Antibody Fv mutants against transcription elongation factor 1 homolog

The target was eukaryotic transcription elongation factor 1 homolog: MGKRKSRAKPPPKKRMDKLDTVFSCPFCNHGSSVECRIDMKNLIGEATCRICQETFSTTITALSEPIDIYSEWIDECEKVNNLDDDAA

The starting Fv, numbered sequentially along each chain, was: VH: QVQLVQSGAEVKKPGASVKVSCKAFGYTFTDQPIHWVRQAPGQGLEWVGWIVPEYDITRYAQKFQGRVTMTRDTSISTAYMELSRLRSDDTAVYYCARLVIIGEPRFDSWGQGTMVTVSS VL: DIQMTQSPSSVSASVGDRVTIACQASQYIFTKLNWYQQRPGKAPQLLIYAASTLHSGVPSRFSGSGSGTDFTLTINSLQPEDFATYYCQQRQLGIWTFGGGTKLEIK

A model of the two together, with the target as the first chain:
């Protein structure tokens, strides 16, 4: 789990049996809260927490998947950072 | 229709605490986050933090971590911000604002502001 | 944090003028930028969101443009009620930061 927080629970692996495993928000730590949208027309991906509404957009390719958008969000939070919510 | 009504002005001494209220009207209080933003006299807007009323989840700007507590009472549709260990540079107008999320997130409704003056 | 730089910090203009206010982000924020108007002694009010979308009830003399890092608020045919301070705000990442503000004064 990375160093992330919520730790634990949750269930754990891949794939996509793990499609029902949804992402935890890096700001409010609520599990199963992050929705990723892919706009192939404009090549933009966006992650949004349905609970706290924190959000992140990034440029994507035709091969990008929701986990790639989420992973980039986490990486950017660490870079800008330190910012994590609770990890900081 | 949507309205946020805040508590009245407060005068405090350094070291004290203040608790500002923000009562919501015209929408379902638990559906949307409430943000707090302050403005020192003659200065710009500074984000303090947010609360998600449904789950009582909060996030604070680093500058205020350890001194601010945001709470709510869903039975009376009211959010609160408490700031402790006040110092003179906490003198500001404190606003609550509703984050609307349909479409693109934005602060579509603001409270009238609460002036907090910290002086010896 | 993503820093937002507004320019100019103040501008004087006459009724009927066209005024342009700039906002620059320290990182790429796509179109995730909102504009607020604050009249003296009042709370801020939403003008524009998503860089260019006018909030309901905002007069069409206001317009927003830009994407990425450079954004502009334009007021065509300035009216007396447009005396205010204008703030941009990013919502791309982390703390939702405001620009320092641009005060619009009537000559």
């Amino acid at each position: 789990m990375g160093k992330r927080k919520s730790r634990a629970k949750p269930p754990p692996k891949k794939r996509m049996d793990k499609l029902d495993t949804v992402f935890s928000c890096p700001f409010c730590n609520h599990g199963s809260s992050v929705e990723c949208r892919i706009d192939m027309k404009n090549l933009i991906g966006e992650a949004t927490c349905r609970i706290c509404q924190e959000t992140f957009s990034t440029t994507i390719t035709a091969l990008s998947e929701p986990i790639d958008i989420y992973s980039e969000w986490i990486d950017e939070c660490e870079k800008v950072n330190n910012l994590d919510d609770d990890a900081a | 229709q949507v309205q946020l009504v805040q508590s009245g002005a407060e005068v405090k001494k350094p070291g004290a605490s203040v608790k500002v209220s923000c009562k919501a009207f015209g929408y379902t209080f638990t559906d949307q986050p409430i943000h707090w933003v302050r403005q020192a006299p003659g200065q710009g807007l500074e984000w303090v933090g947010w609360i998600v009323p449904e789950y009582d989840i909060t996030r604070y700007a680093q500058k205020f971590q350890g001194r601010v507590t945001m709470t709510r009472d869903t039975s009376i549709s009211t959010a609160y911000m408490e700031l402790s260990r006040l110092r003179s540079d906490d003198t500001a107008v404190y606003y609550c604002a509703r984050l609307v999320i349909i479409g693109e997130p934005r602060f579509d409704s603001w409270g009238q502001g609460t002036m907090v003056t910290v002086s010896s | 944090d993503i820093q937002m730089t507004q320019s100019p910090s103040s501008v004087s203009a006459s009724v009927g003028d066209r005024v342009t206010i700039a906002c620059q982000a320290s990182q790429y924020i796509f179109t995730k930028l909102n504009w607020y108007q604050q009249r003296p002694g009042k709370a801020p009010q939403l003008l524009i969101y998503a860089a260019s979308t006018l909030h309901s009830g905002v007069p069409s003399r206001f317009s927003g443009s830009g994407s990425g890092t450079d954004f502009t608020l334009t007021i065509n045919s300035l009216q007396p009620e447009d005396f205010a301070t204008y703030y941009c705000q990013q919502r791309q990442l982390g703390i939702w930061t405001f620009g320092g503000g641009t005060k619009l004064e009537i000559k």

All structures and binding effects described here were computed, and none was measured.

Grafting VH valine 52 to tryptophan and VH leucine 99 to phenylalanine onto the starting parent loosened its predicted grip. The valine had rested against target Ile51 and Cys52, the leucine against Gln53. The mutant could not be placed reliably; crowding was plausible, but neither mutation could be singled out.

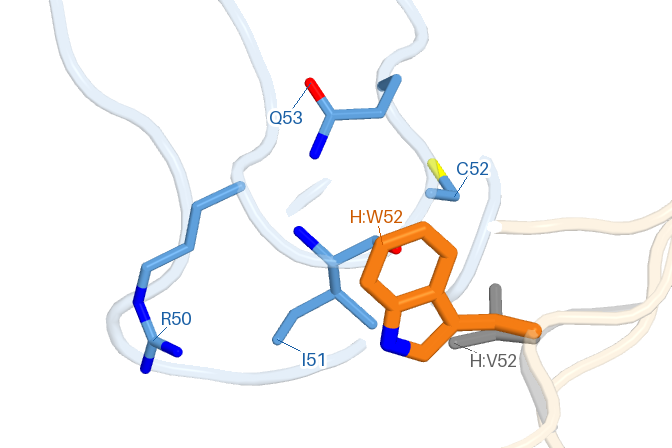
VH valine 52 (gray) to tryptophan (orange), overlaid on the parent's pose, with target Arg50 through Gln53 in blue. Throughout, dashed lines are the polar contacts of just the one model drawn; a bond that most other predictions lack is treated as absent in the text.

Computed binding for VL lysine 32 to tryptophan was essentially unaltered. The ring kept a hydrogen bond to target Ser57 but lost the one to Thr55 and the salt bridge to Glu46. VL Arg91 took over that bridge, perhaps compensating. The lysine was retained.

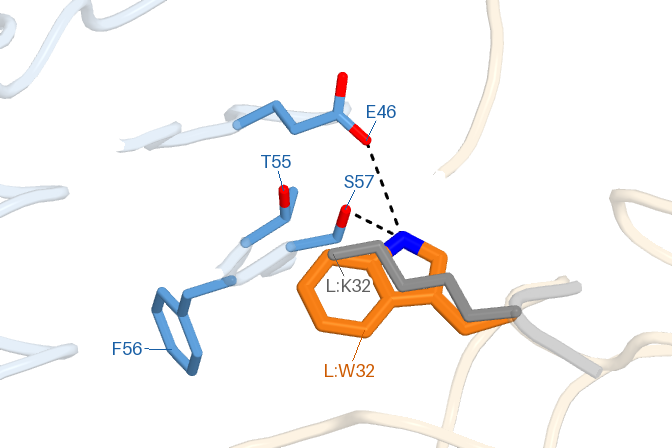
VL lysine 32 to tryptophan, beside target Glu46, Thr55 and Ser57.

For the mutant carrying VL leucine 93 to asparagine, modelled association was disfavored relative to the parent. Leucine had leaned on Glu76 and Val80 of a target helix. No dependable pose emerged, but a polar amide would probably cover that surface poorly.

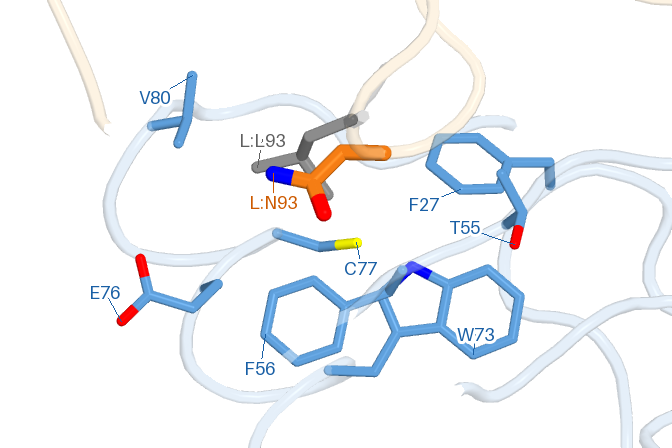
VL leucine 93 to asparagine, overlaid on the parent's pose near target Glu76 and Val80.

Introduced into the parent, VH arginine 59 to leucine was neutral for predicted binding and was not kept. Leucine preserved the contact with target Phe27 without the salt bridge to Glu54, suggesting that the charge pair contributed little.

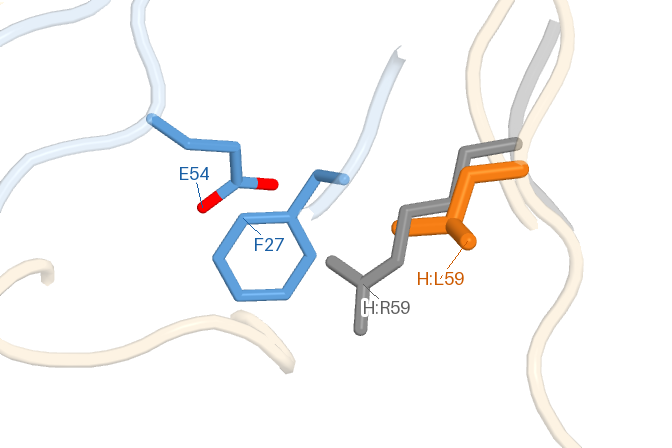
VH arginine 59 to leucine, with target Phe27 and Glu54.

Following VL glutamine 92 to tryptophan, predicted binding was reduced. Glutamine had lain along target Phe56 and Ser57, hydrogen bonding to the Ser57 backbone. The mutant's placement was uncertain, but a bulky indole probably could not reproduce the amide's fit against this strand.

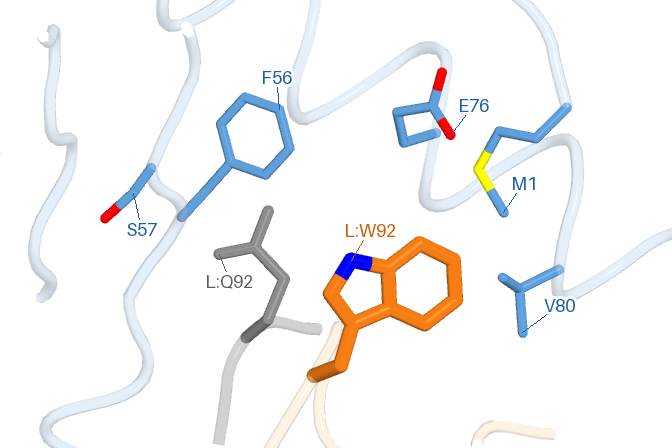
VL glutamine 92 to tryptophan, near target Phe56 and Ser57.

Grafting VH isoleucine 101 to glycine onto the parent improved its modelled grip, and this mutant became the parent. Glycine only grazed target Gln53, where isoleucine had packed. However, VH Gln32 now hydrogen bonded to that residue, and VH Ile102 settled against target Arg50 and Gln53, although VH Arg59 lost its salt bridge. Removing a branched side chain may have let the loop seat better.

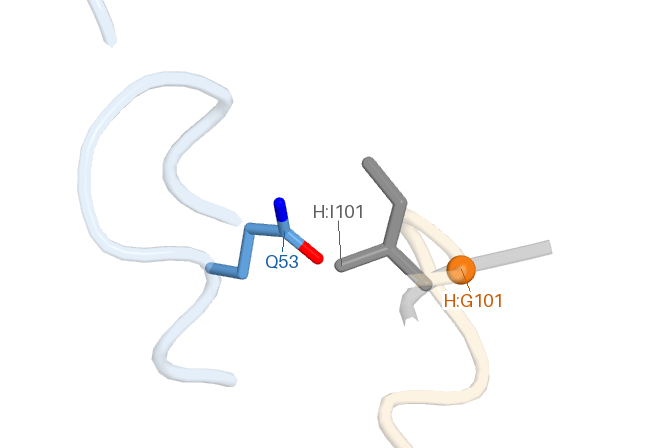
VH isoleucine 101 to glycine, beside target Gln53.

For VH glutamine 32 to serine, computed binding was about the same, and the glutamine stayed. The shorter serine lost the hydrogen bond to target Gln53, and VH Ile102 left target Arg50, so neither contact seemed essential to the preceding gain.

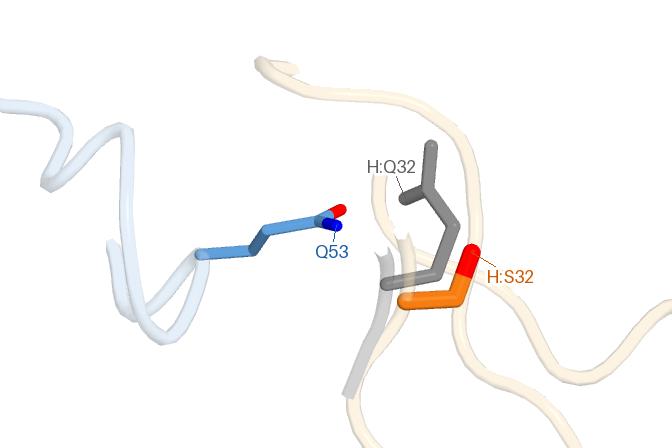
VH glutamine 32 to serine, with target Gln53.

With VL phenylalanine 30 to glutamine, predicted association was less favorable than the parent's. The ring had spanned target Ile44, Ser57, Thr58 and Thr59, whereas glutamine reached only Ile44. VL Lys32 also lost its hydrogen bond to target Thr55. These strands apparently preferred a broad, nonpolar partner.

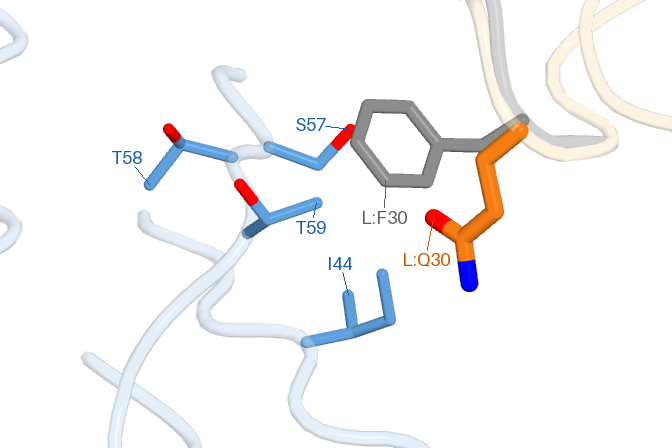
VL phenylalanine 30 to glutamine, with target Ile44 and Ser57 through Thr59.

Introduced together, VL lysine 32 to glutamine and VL glycine 94 to tryptophan were a predicted setback. Position 32 switched its hydrogen bond from target Thr55 to Glu46. Glycine had merely brushed target Phe27 and Glu54, while tryptophan covered Phe27, Trp73, Glu76, Cys77 and Val80. These richer contacts did not explain the loss, and neither mutation was isolated.

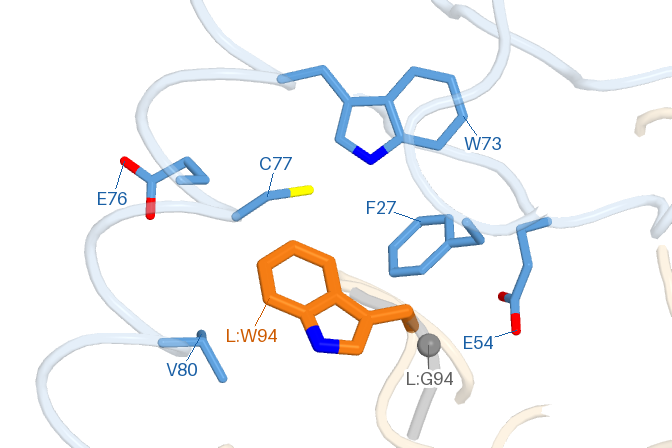
VL glycine 94 to tryptophan, among target Phe27, Trp73, Glu76, Cys77 and Val80.

Following VL lysine 32 to serine, modelled binding was much the same, and the parent stood. Lysine's hydrogen bond to target Thr55 gave way to a glancing contact with Ser57. VL Arg91 moved against target Thr55, possibly covering for the lysine again.

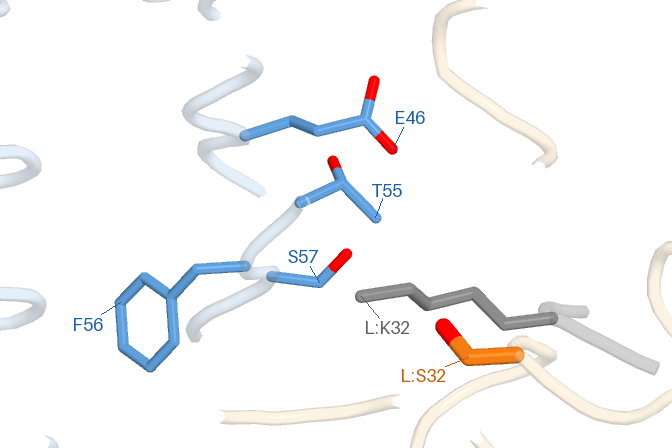
VL lysine 32 to serine, near target Glu46, Thr55 and Ser57.

Adding VL isoleucine 95 to proline tightened the predicted grip, and the mutation was carried forward. Neither residue touched the target steadily. Yet VH Arg59 gained hydrogen bonds to the backbone of target Pro26 and Phe27, and the VL Arg91 backbone gained one to target Thr55, while VH Ile102 left target Arg50. Proline probably acted indirectly, by restricting the loop's shape.

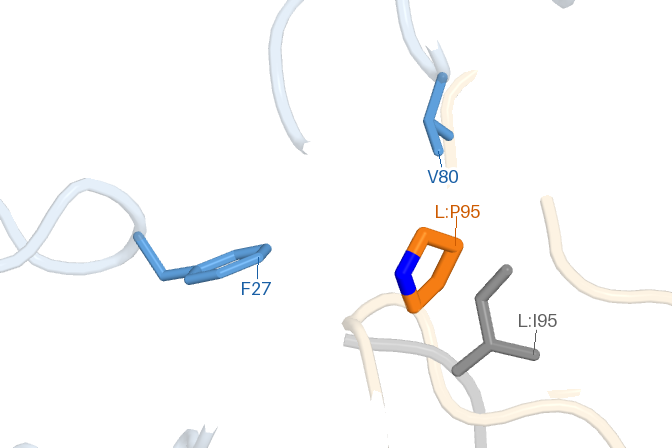
VL isoleucine 95 to proline, with target Phe27 and Val80.

Computed binding for VL tryptophan 96 to arginine was far weaker. Tryptophan had lain against target Gln53 and Glu54 and hydrogen bonded to the latter. Arginine offered just a salt bridge to that glutamate, and VH Arg59 lost its bond to target Pro26. Complementary charge seemed a poor substitute for the ring's packing.

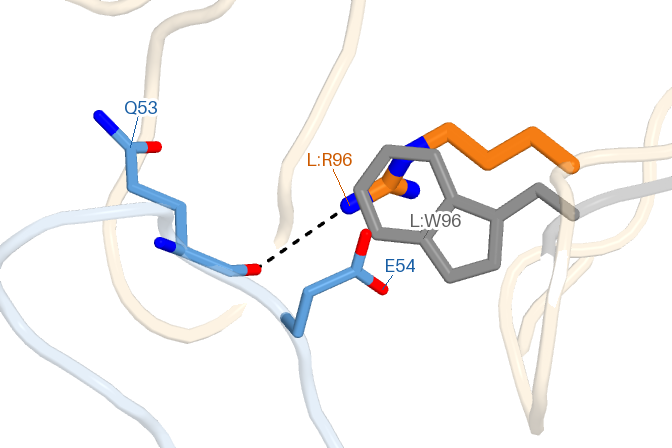
VL tryptophan 96 to arginine, beside target Gln53 and Glu54.

For the mutant carrying VH proline 105 to arginine, predicted association was strongly disfavored. Proline had sat against target Thr55; arginine instead contacted and hydrogen bonded to Gln53. The VL Arg91 backbone also lost its bond to target Thr55. A long, flexible residue may have unsettled a snug loop arrangement.

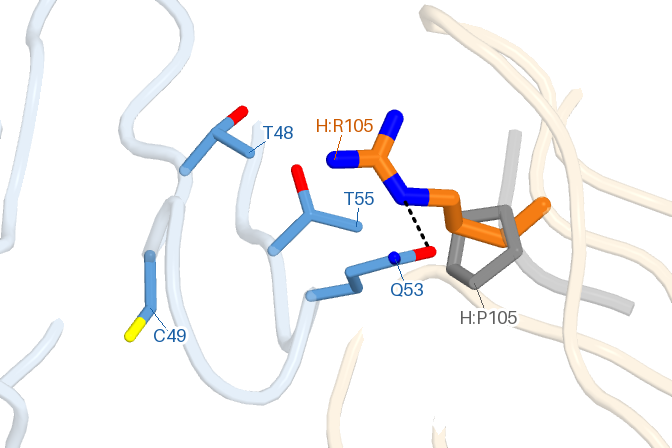
VH proline 105 to arginine, near target Gln53 and Thr55.

Introduced as a pair, VH proline 105 to valine and VL glycine 94 to tyrosine were a large setback for modelled binding. The proline had met target Thr55, and the glycine had skimmed Phe27 and Glu54. With no trustworthy pose the cause stayed unresolved, though both positions had figured in earlier losses.

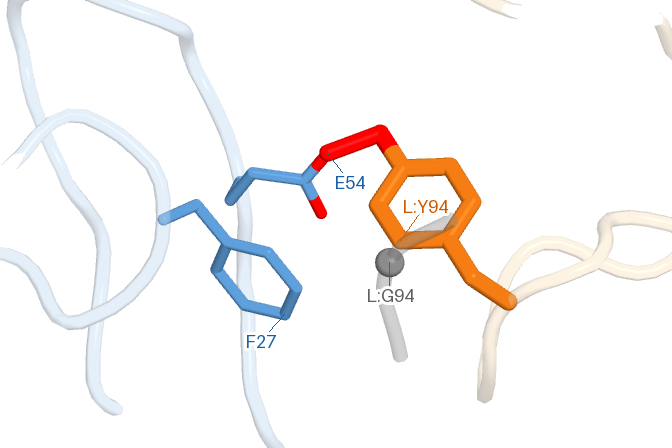
VL glycine 94 to tyrosine, with target Phe27 and Glu54.

Following VH proline 33 to isoleucine and VL arginine 91 to tyrosine, predicted binding was enhanced, and both entered the parent. Isoleucine extended the proline's contact with target Cys52 to Gln53, while tyrosine packed against target Thr55 in place of a backbone hydrogen bond. VH Gln32 and Trp50 lost hydrogen bonds, and VH Pro105 left target Thr55. Better packing may have outweighed those losses, but the credit could not be divided.

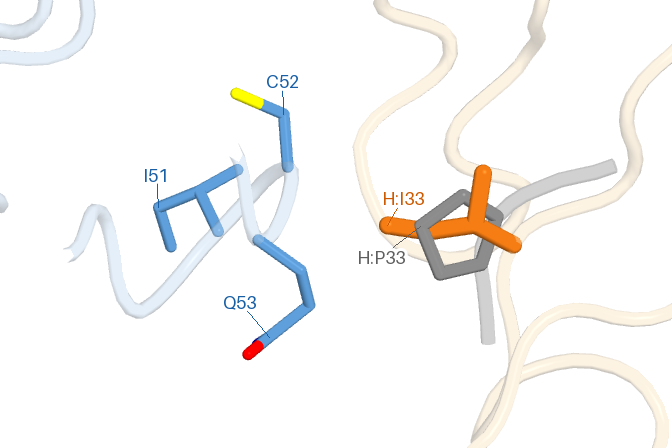
VH proline 33 to isoleucine, beside target Ile51, Cys52 and Gln53.

Grafting VL lysine 32 to leucine onto this parent loosened its predicted grip. Here lysine had formed a salt bridge with target Glu46 and hydrogen bonds to Thr55 and Ser57; leucine scarcely reached the last two. Tryptophan and serine may have been tolerated earlier because both can hydrogen bond, or because VL Arg91 was still present.

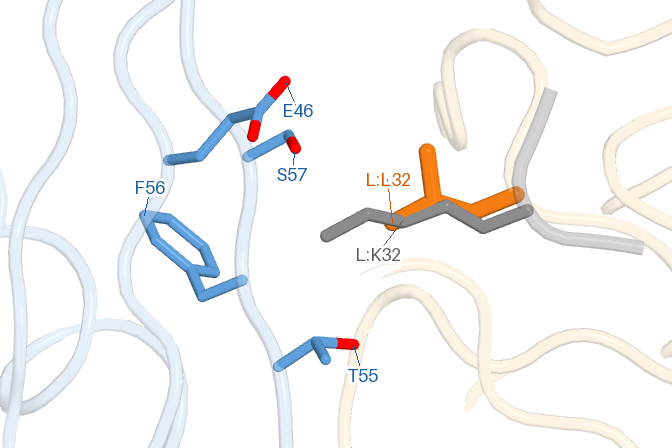
VL lysine 32 to leucine, with target Glu46, Thr55 and Ser57.

For VH valine 52 to tryptophan alone, computed binding was far weaker. Tryptophan kept valine's contact with target Ile51 but lost Cys52. Nearby, VH Ile33, Trp50 and Tyr55 came away from target Gln53, Phe27 and Ile51, respectively, as though the ring had wedged the surfaces apart.

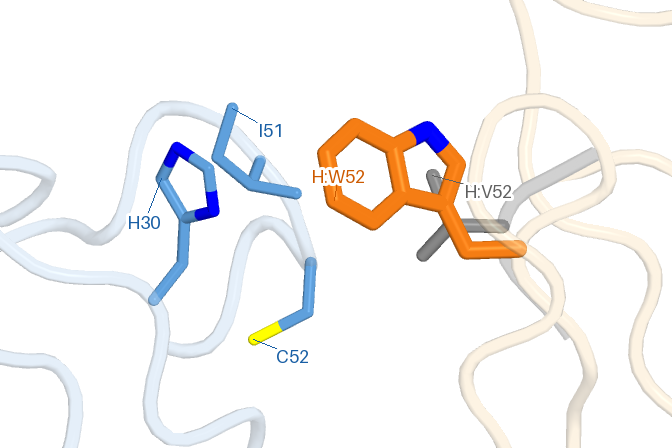
VH valine 52 to tryptophan, near target His30, Ile51 and Cys52.

The best design combined VH Ile33 and Gly101 with VL Tyr91 and Pro95. Its interface was modelled confidently, and it was predicted to bind far better than the start. Its sequence was: VH: QVQLVQSGAEVKKPGASVKVSCKAFGYTFTDQIIHWVRQAPGQGLEWVGWIVPEYDITRYAQKFQGRVTMTRDTSISTAYMELSRLRSDDTAVYYCARLVGIGEPRFDSWGQGTMVTVSS VL: DIQMTQSPSSVSASVGDRVTIACQASQYIFTKLNWYQQRPGKAPQLLIYAASTLHSGVPSRFSGSGSGTDFTLTINSLQPEDFATYYCQQYQLGPWTFGGGTKLEIK

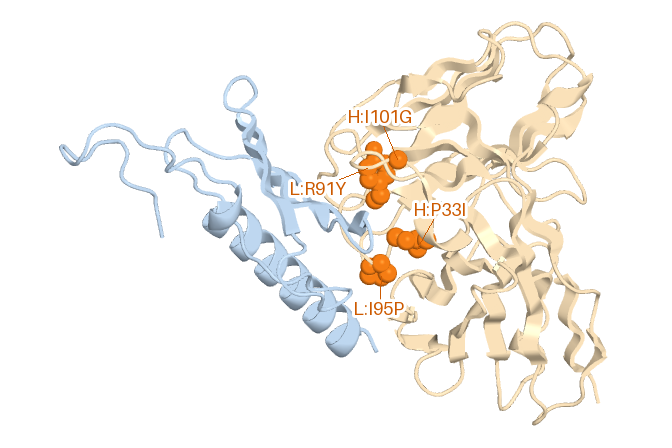
The final complex, with the target pale blue, the Fv pale orange and side chains differing from the start as orange spheres.

Overall, the predictions favored closely fitted nonpolar residues around the target loops bearing Cys28 and Cys52: VH Ile33, Trp50, Tyr55, Ile57 and a compact Val52. Along the target strands they favored aromatic rings at VL 30 and 96, glutamine at VL 92 for the Ser57 backbone and, with VL Tyr91 present, lysine at VL 32 facing target Glu46. Leucine at VL 93 suited the target helix. VH Gly101, VH Pro105 and VL Pro95 were preferred too, probably for loop shape.

The predictions argued against tryptophan at VH 52 or VL 92, against polar or charged replacements at VL 30, 93 and 96, and against arginine at VH 105. Large rings at VL 94 were also suspect, although they appeared only in double mutants.